Designing a minibinder against a CBS domain-containing protein from Nocardiaceae

Target sequence: MRVLNVMQRPVRVVRQSDSMRTAAVLLAEYGFAAVPVVDDHDRLVGMLNSGDVLRAGTASSETVGEVMTAPAVAAPMYQYVADVSKMLLHQGLRSLPVVDIDGRVVGILSRSDVVRLMLKPDETIAVGAQRRLDDYTGDGRWHVTVEEGCVTLAGPFADESERRIAIALSKTVPGTRMVSIAAGE

Starting binder: MKVIERAKRLINILHNAPDYGDDFFKIVLRLLLEFVKDNMDDEEDFKTVLKELEEFLKHVKGDEKFKGFVETLKEVLKEIKEMIKEHKKKKKK

This is the structural model for those sequences.
Amino acid sequence: MRVLNVMQRPVRVVRQSDSMRTAAVLLAEYGFAAVPVVDDHDRLVGMLNSGDVLRAGTASSETVGEVMTAPAVAAPMYQYVADVSKMLLHQGLRSLPVVDIDGRVVGILSRSDVVRLMLKPDETIAVGAQRRLDDYTGDGRWHVTVEEGCVTLAGPFADESERRIAIALSKTVPGTRMVSIAAGE
Amino acid sequence: MKVIERAKRLINILHNAPDYGDDFFKIVLRLLLEFVKDNMDDEEDFKTVLKELEEFLKHVKGDEKFKGFVETLKEVLKEIKEMIKEHKKKKKK
Repeated sequence: MRVLNVMQRPVRVVRQSDSMRTAAVLLAEYGFAAVPVVDDHDRLVGMLNSGDVLRAGTASSETVGEVMTAPAVAAPMYQYVADVSKMLLHQGLRSLPVVDIDGRVVGILSRSDVVRLMLKPDETIAVGAQRRLDDYTGDGRWHVTVEEGCVTLAGPFADESERRIAIALSKTVPGTRMVSIAAGE
Repeated sequence: MKVIERAKRLINILHNAPDYGDDFFKIVLRLLLEFVKDNMDDEEDFKTVLKELEEFLKHVKGDEKFKGFVETLKEVLKEIKEMIKEHKKKKKK
């Protein structure tokens, strides 16, 4: 499972030129612990959390860019959830902004998002299978769906050898009951 | 895709074994052995696979993350060497 498949979107952001009052309103209105900060090109430049707001105050003359936590730690949208989960734990982070190849914010992933995935056995199996397949393919061309522990694989597959590889890799995921190739693949 | 490229992809994902566990490692090695046996007719391709696996072993031999995988890898290397010997015998017929 890649981050783009489980991340929250749309994501609310603030600009580094915004006032602290504007940012505080957004955090309070949506109950966010943190919000990504972007530049004029929508590229991630930092994170503003509620602690930053408390320290600076809502009436502060400082901009978001002057108060924010920088540099920002982010997850690429195509990164695996398993690797991002390690980042969240290792760095003590509650959430990570998600960026595209150009560095633009496309979503946010929280510890709660990962925990909810772990509580859904089929989605947990899908994450594990998709990652193993993507490690092999390098380009994400094989796709996984899971229902009641039954994994269905979609191609494109070049030949029967590729189908066998995809099946075998998917079967290594804990909790998998069976693996099949999608009809017409 | 060339047969050798698929074999190289299988070898490459062995680096992920510490994250996925013993069953994953063994299955990938089994897939590699079966793929080599069923799809390779060229002695140079067999030698290339052997070289790639020997380089992988050299890379991970001192790595704590791979401590439990080294013996299985050595066993697979022996099997590939036997395949090369048997391939040479079949060509002499």

The structures and outcomes here all reflect a prediction model's view of the interface, and none is a laboratory measurement.

The first design, R9T+Y20K, is flagged for a large predicted loss of affinity. In the starting binder, Arg9 hydrogen bonds to the backbone of target Tyr136 and Thr137, while Tyr20 lies against target Arg131 and Arg132 and hydrogen bonds to Arg131 and Asp135. Threonine probably lacks the reach, and lysine would bring positive charge to two arginines. The variant cannot be placed reliably, and the starting binder remains the parent sequence.

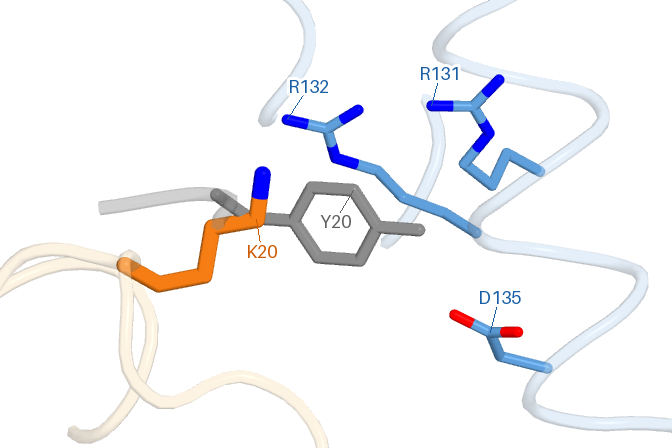
Binder Y20K near target Arg131, Arg132 and Asp135, with the old side chain gray, the new one orange and the target blue. Each close-up shows one of several predicted models, with close polar atoms joined by dashes; the text counts only contacts that most of the models share.

Following G21S+E52L, the modelled complex is much less stable and has no convincing arrangement. Neither binder Gly21, in a loop, nor Glu52, in helix 3, holds a steady contact in the parent, so contacts do not explain this. The loop may need glycine's flexibility.

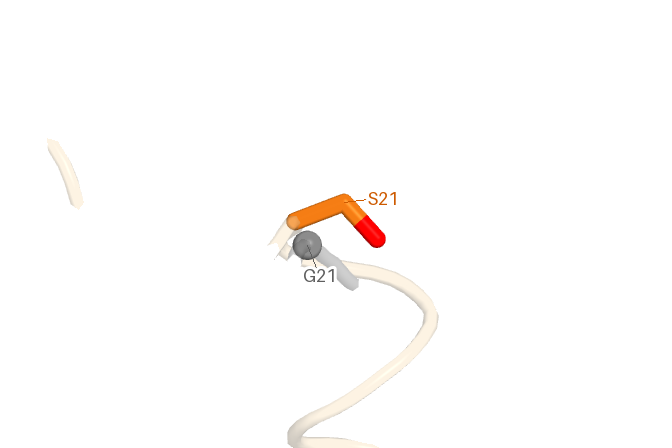
Binder G21S, with no target residue close enough to draw.

With I13N+F24Y, the target is predicted to be bound far worse than by the parent. Binder Ile13, on helix 1, rests against target Asp135, Tyr136 and Leu169. Asparagine gains a hydrogen bond to the Arg132 backbone but loses Leu169. On binder helix 2, Tyr24 keeps phenylalanine's contacts with target Arg132, Leu169 and Thr172. Both replacements add polarity around Leu169, which probably prefers nonpolar cover.

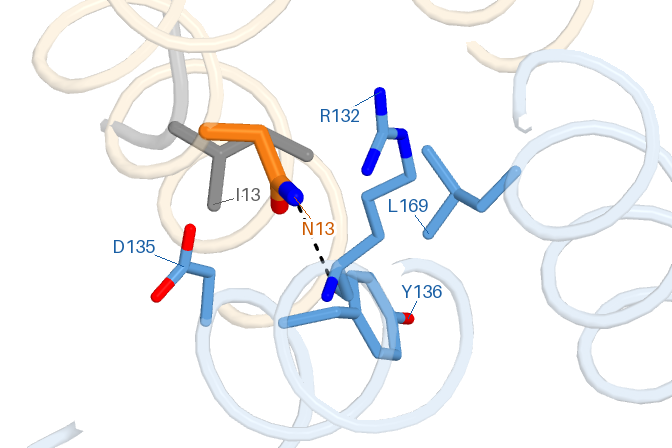
Binder I13N among target Arg132, Asp135, Tyr136 and Leu169.

D19E+Y20I points to a steep drop in predicted affinity, with no dependable placement. Glutamate retains the charge that binder Asp19 uses to pair with target Arg131, whereas isoleucine removes both the ring and the hydroxyl of Tyr20. I suspect the latter matters more, though the pair cannot settle it.

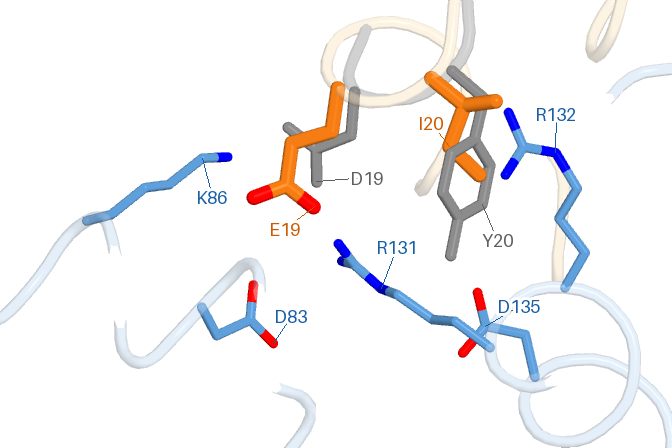
Binder Y20I and D19E, overlaid on the parent's pose, near target Arg131, Arg132 and Asp135.

R9F+Y20F leaves the computed complex far less stable, and its geometry uncertain. Phenylalanine can make neither binder Arg9's hydrogen bonds to the target backbone nor Tyr20's to target Arg131 and Asp135. Rings alone apparently do not suffice at these two positions together.

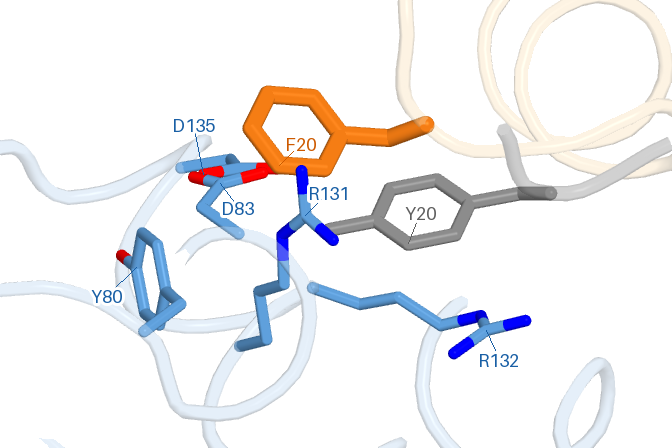
Binder Y20F, overlaid on the parent's pose, near target Arg131, Arg132 and Asp135.

After L10W+I13H, the target is expected to be held much more weakly, and no clear binding mode emerges. Binder Leu10 and Ile13 both lean on target Tyr136 from successive turns of helix 1. A bulky indole and a polar imidazole may fit poorly in a space suited to aliphatic side chains.

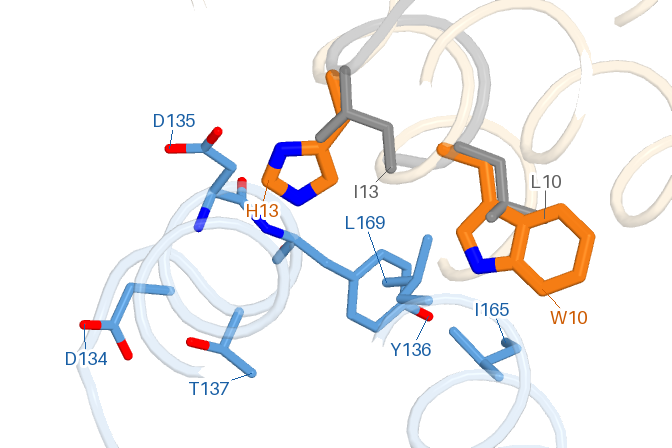
Binder I13H and L10W, overlaid on the parent's pose, near target Asp135, Tyr136, Ile165 and Leu169.

V3Y+N39D registers a predicted gain in affinity and becomes the parent sequence. Neither original residue has a steady contact, and now binder Tyr3 only grazes target Ser161 while Asp39 still has no regular partner. Elsewhere, binder Arg6 and Phe35 settle against target Ile165 as Leu31 leaves it. The benefit may be indirect, and neither replacement can be credited alone.

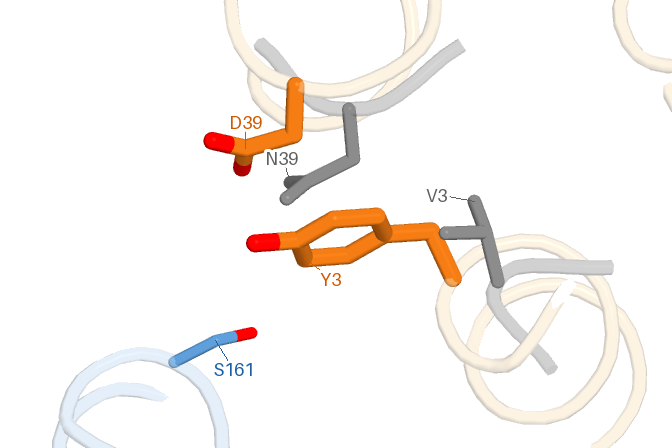
Binder N39D and V3Y, with target Ser161.

Following L10I+I27Y, the modelled complex is far less stable than with this new parent. Binder Ile10 keeps target Tyr136 and adds Ile165, and Tyr27, on helix 2, still covers target Ala168 and Thr172. Binder Phe24, however, loses target Leu169. The larger ring at 27 may disturb its neighbour, although the contacts hardly account for so large a loss.

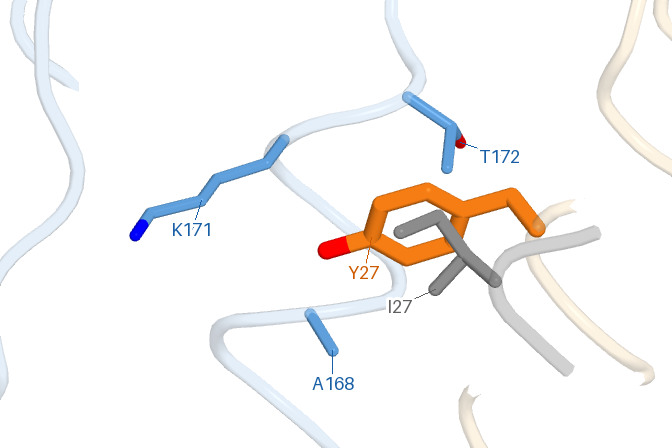
Binder I27Y beside target Ala168, Lys171 and Thr172.

With Y20E+I27N, predicted binding is much poorer than the parent's, and the binder shifts on the target. Binder Glu20 forms a salt bridge with target Arg132, but gives up tyrosine's packing and its hydrogen bond to Asp135. Asn27 loses target Ala168 and only brushes Thr172. One charge pair seems a poor exchange for that buried surface.

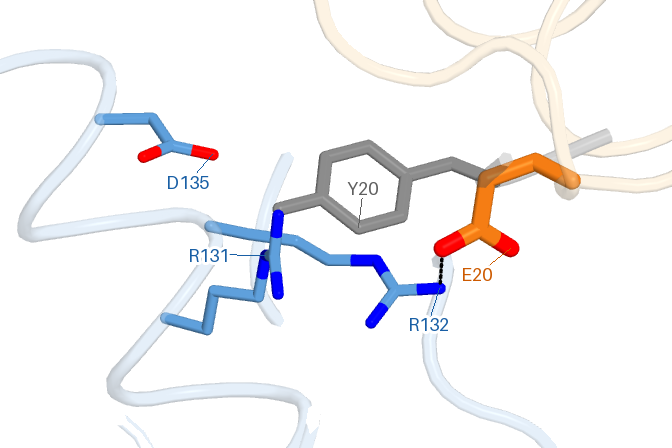
Binder Y20E near target Arg131, Arg132 and Asp135.

R6S+Y20W carries a large predicted affinity penalty and yields no trustworthy pose. In the parent, binder Arg6, on helix 1, forms salt bridges with target Asp159 and Glu162, hydrogen bonds to Ser161 and lies against Ile165. Serine is probably too short to span this patch, while tryptophan at 20 adds bulk and lacks tyrosine's hydroxyl.

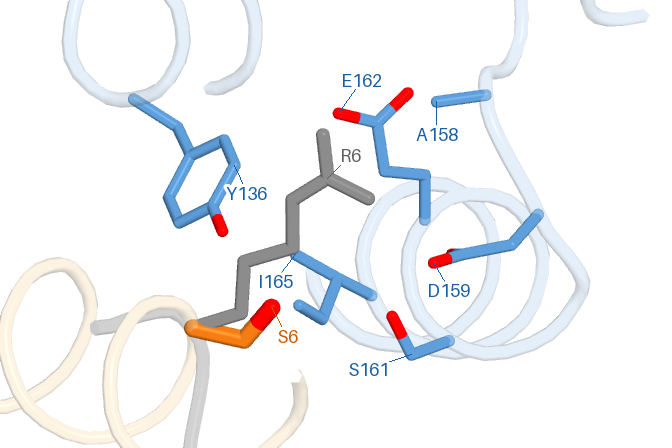
Binder R6S near target Asp159, Ser161, Glu162 and Ile165.

R6Q+L31M makes the computed complex less stable. Binder Gln6 retains target Ser161 and Ile165 but loses both salt bridges and the packing on Glu162. Met31, on helix 2, keeps leucine's contact with target Ala168 and adds Ile165. My reading is that glutamine leaves the acidic patch with nothing in return, though methionine may share the blame.

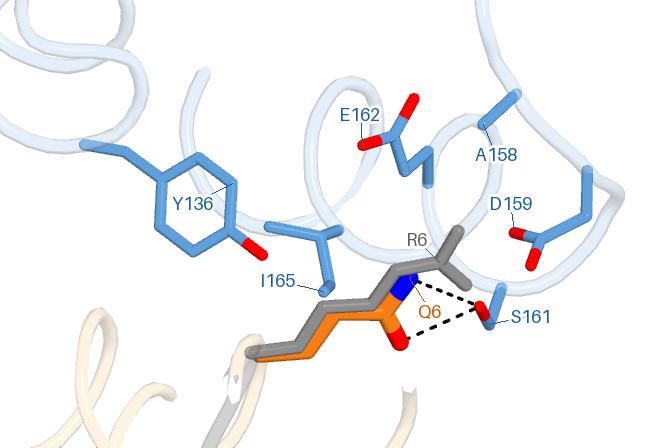
Binder R6Q near target Asp159, Ser161, Glu162 and Ile165.

After I4L+I13M, the target is predicted to be bound less well than by the parent. Binder position 4 has no steady contact either way. Met13 keeps all of isoleucine's partners and adds target Arg132, but binder Phe24 loses Arg132 and Asn16 loses its hydrogen bond to target Asp135. The longer side chain may be gaining at its neighbours' expense.

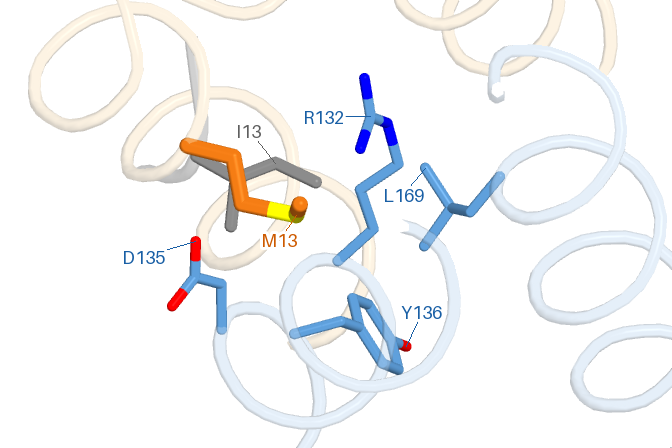
Binder I13M among target Arg132, Asp135, Tyr136 and Leu169.

I13R+F24M is flagged for a severe loss of predicted affinity, and the binder finds no well-defined position. Binder Ile13 and Phe24 normally cover target Leu169 together. Arginine would put a charge into that patch, and methionine removes the flat ring lying against target Arg132.

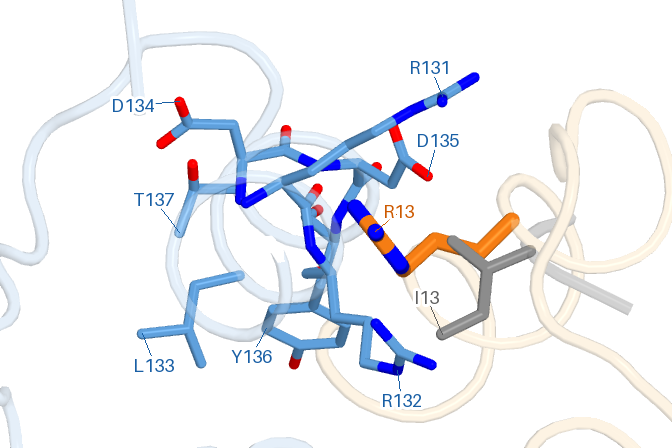
Binder I13R, overlaid on the parent's pose, near target Arg132, Asp135 and Tyr136.

Following K2R+Y3L, the modelled complex is much less stable. Binder Lys2, just ahead of helix 1, pairs with target Asp159, and arginine fails to keep that salt bridge despite its charge. Leu3 skims target Ser161 as tyrosine does. Further along, binder Ile13 loses target Leu169 and Asn16 loses Asp135, suggesting that changes at the tip affect how the whole helix sits.

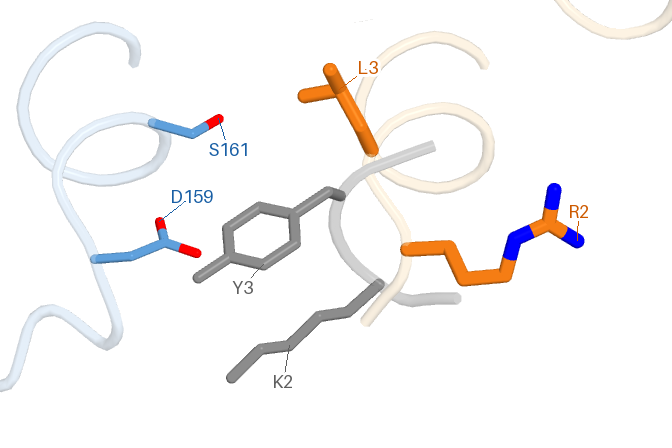
Binder Y3L and K2R near target Asp159 and Ser161.

With R6Y+L10F, the target is expected to be bound far more weakly, and the model offers no reliable complex. Tyrosine forfeits binder Arg6's salt bridges, and phenylalanine enlarges the side chain facing target Tyr136. Two new rings one turn apart could crowd each other or the target.

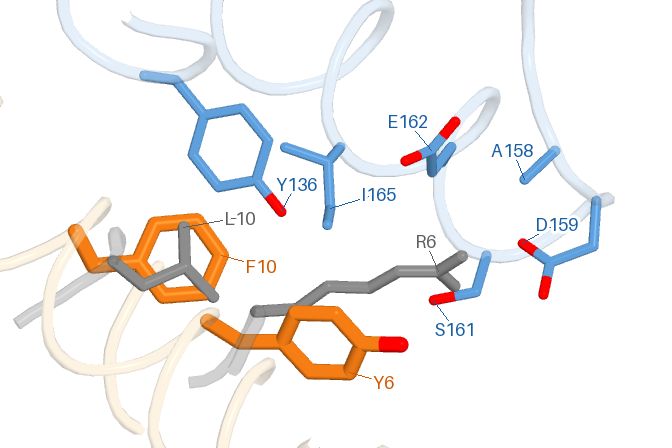
Binder R6Y and L10F, overlaid on the parent's pose, near target Tyr136, Asp159, Glu162 and Ile165.

R6Y+D19E shows a predicted affinity gain and is carried forward as the parent sequence. Binder Tyr6 trades arginine's salt bridges for a hydrogen bond to target Asp159 and broad packing across Asp159, Ser161, Glu162 and Ile165. Binder Asp19 has no steady contact in the outgoing parent, but the longer Glu19 pairs with target Arg131 and touches target Leu4, despite the like charge of Asp135 nearby. Either replacement could be responsible. Since both are tolerated here, L10F and Y20I become the likelier culprits in their earlier pairings.

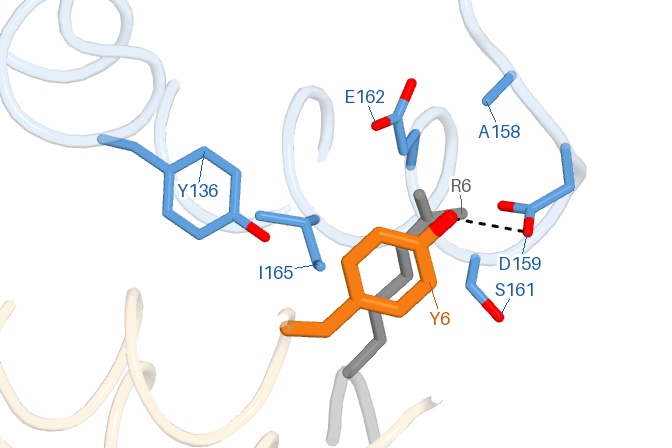
Binder R6Y near target Asp159, Ser161, Glu162 and Ile165.

E19D+G21P leaves the computed complex far less stable. Binder Asp19 keeps the salt bridge to target Arg131 but loses target Leu4, and Pro21 only grazes Arg132. Binder Ile13 also comes away from target Asp135 and Leu169. Aspartate served in earlier parents, so I suspect the proline is constraining the loop, in keeping with the poor result when serine replaced this glycine.

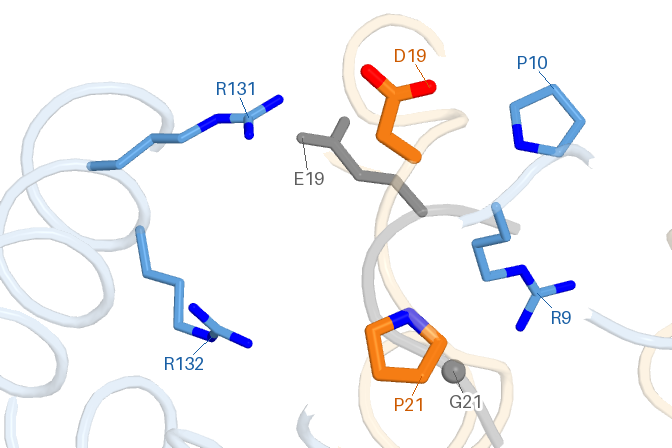
Binder E19D and G21P, with the parent overlaid on the new pose, near target Arg131 and Arg132.

The best design overall carries V3Y+R6Y+D19E+N39D, and ranks above the starting binder with a confidently predicted interface: MKYIEYAKRLINILHNAPEYGDDFFKIVLRLLLEFVKDDMDDEEDFKTVLKELEEFLKHVKGDEKFKGFVETLKEVLKEIKEMIKEHKKKKKK

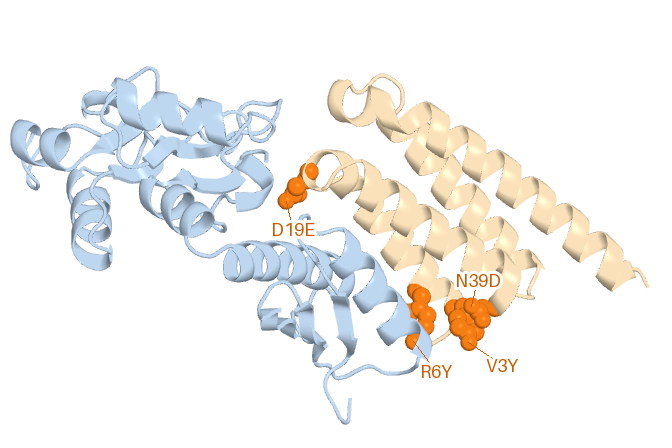
The final complex, with the target pale blue, the binder pale orange and the side chains that differ from the start as orange spheres.

For this target, the predictions favor a nonpolar core on binder helices 1 and 2. Leu10 and Ile13 meet target Tyr136, Ile13 and Phe24 cover Leu169, and Ile27, Leu31 and Phe35 follow target Thr172, Ala168 and Ile165. Around that core they favor side chains that both pack and hydrogen bond: binder Tyr6 at target Asp159, Arg9 at the backbone of Tyr136 and Thr137, and Tyr20 at Asp135. Acids suit the edges, where binder Glu19 pairs with target Arg131 and, in the final model, Asp39 pairs with Arg164.

The predictions argue against polar or larger residues at binder positions 10, 13, 24 and 27, against serine or glutamine at 6, and against replacing Arg9, Tyr20 or Gly21. They also favor keeping Lys2 and Tyr3 together. Because every design changes two residues, these preferences for individual positions remain inferences.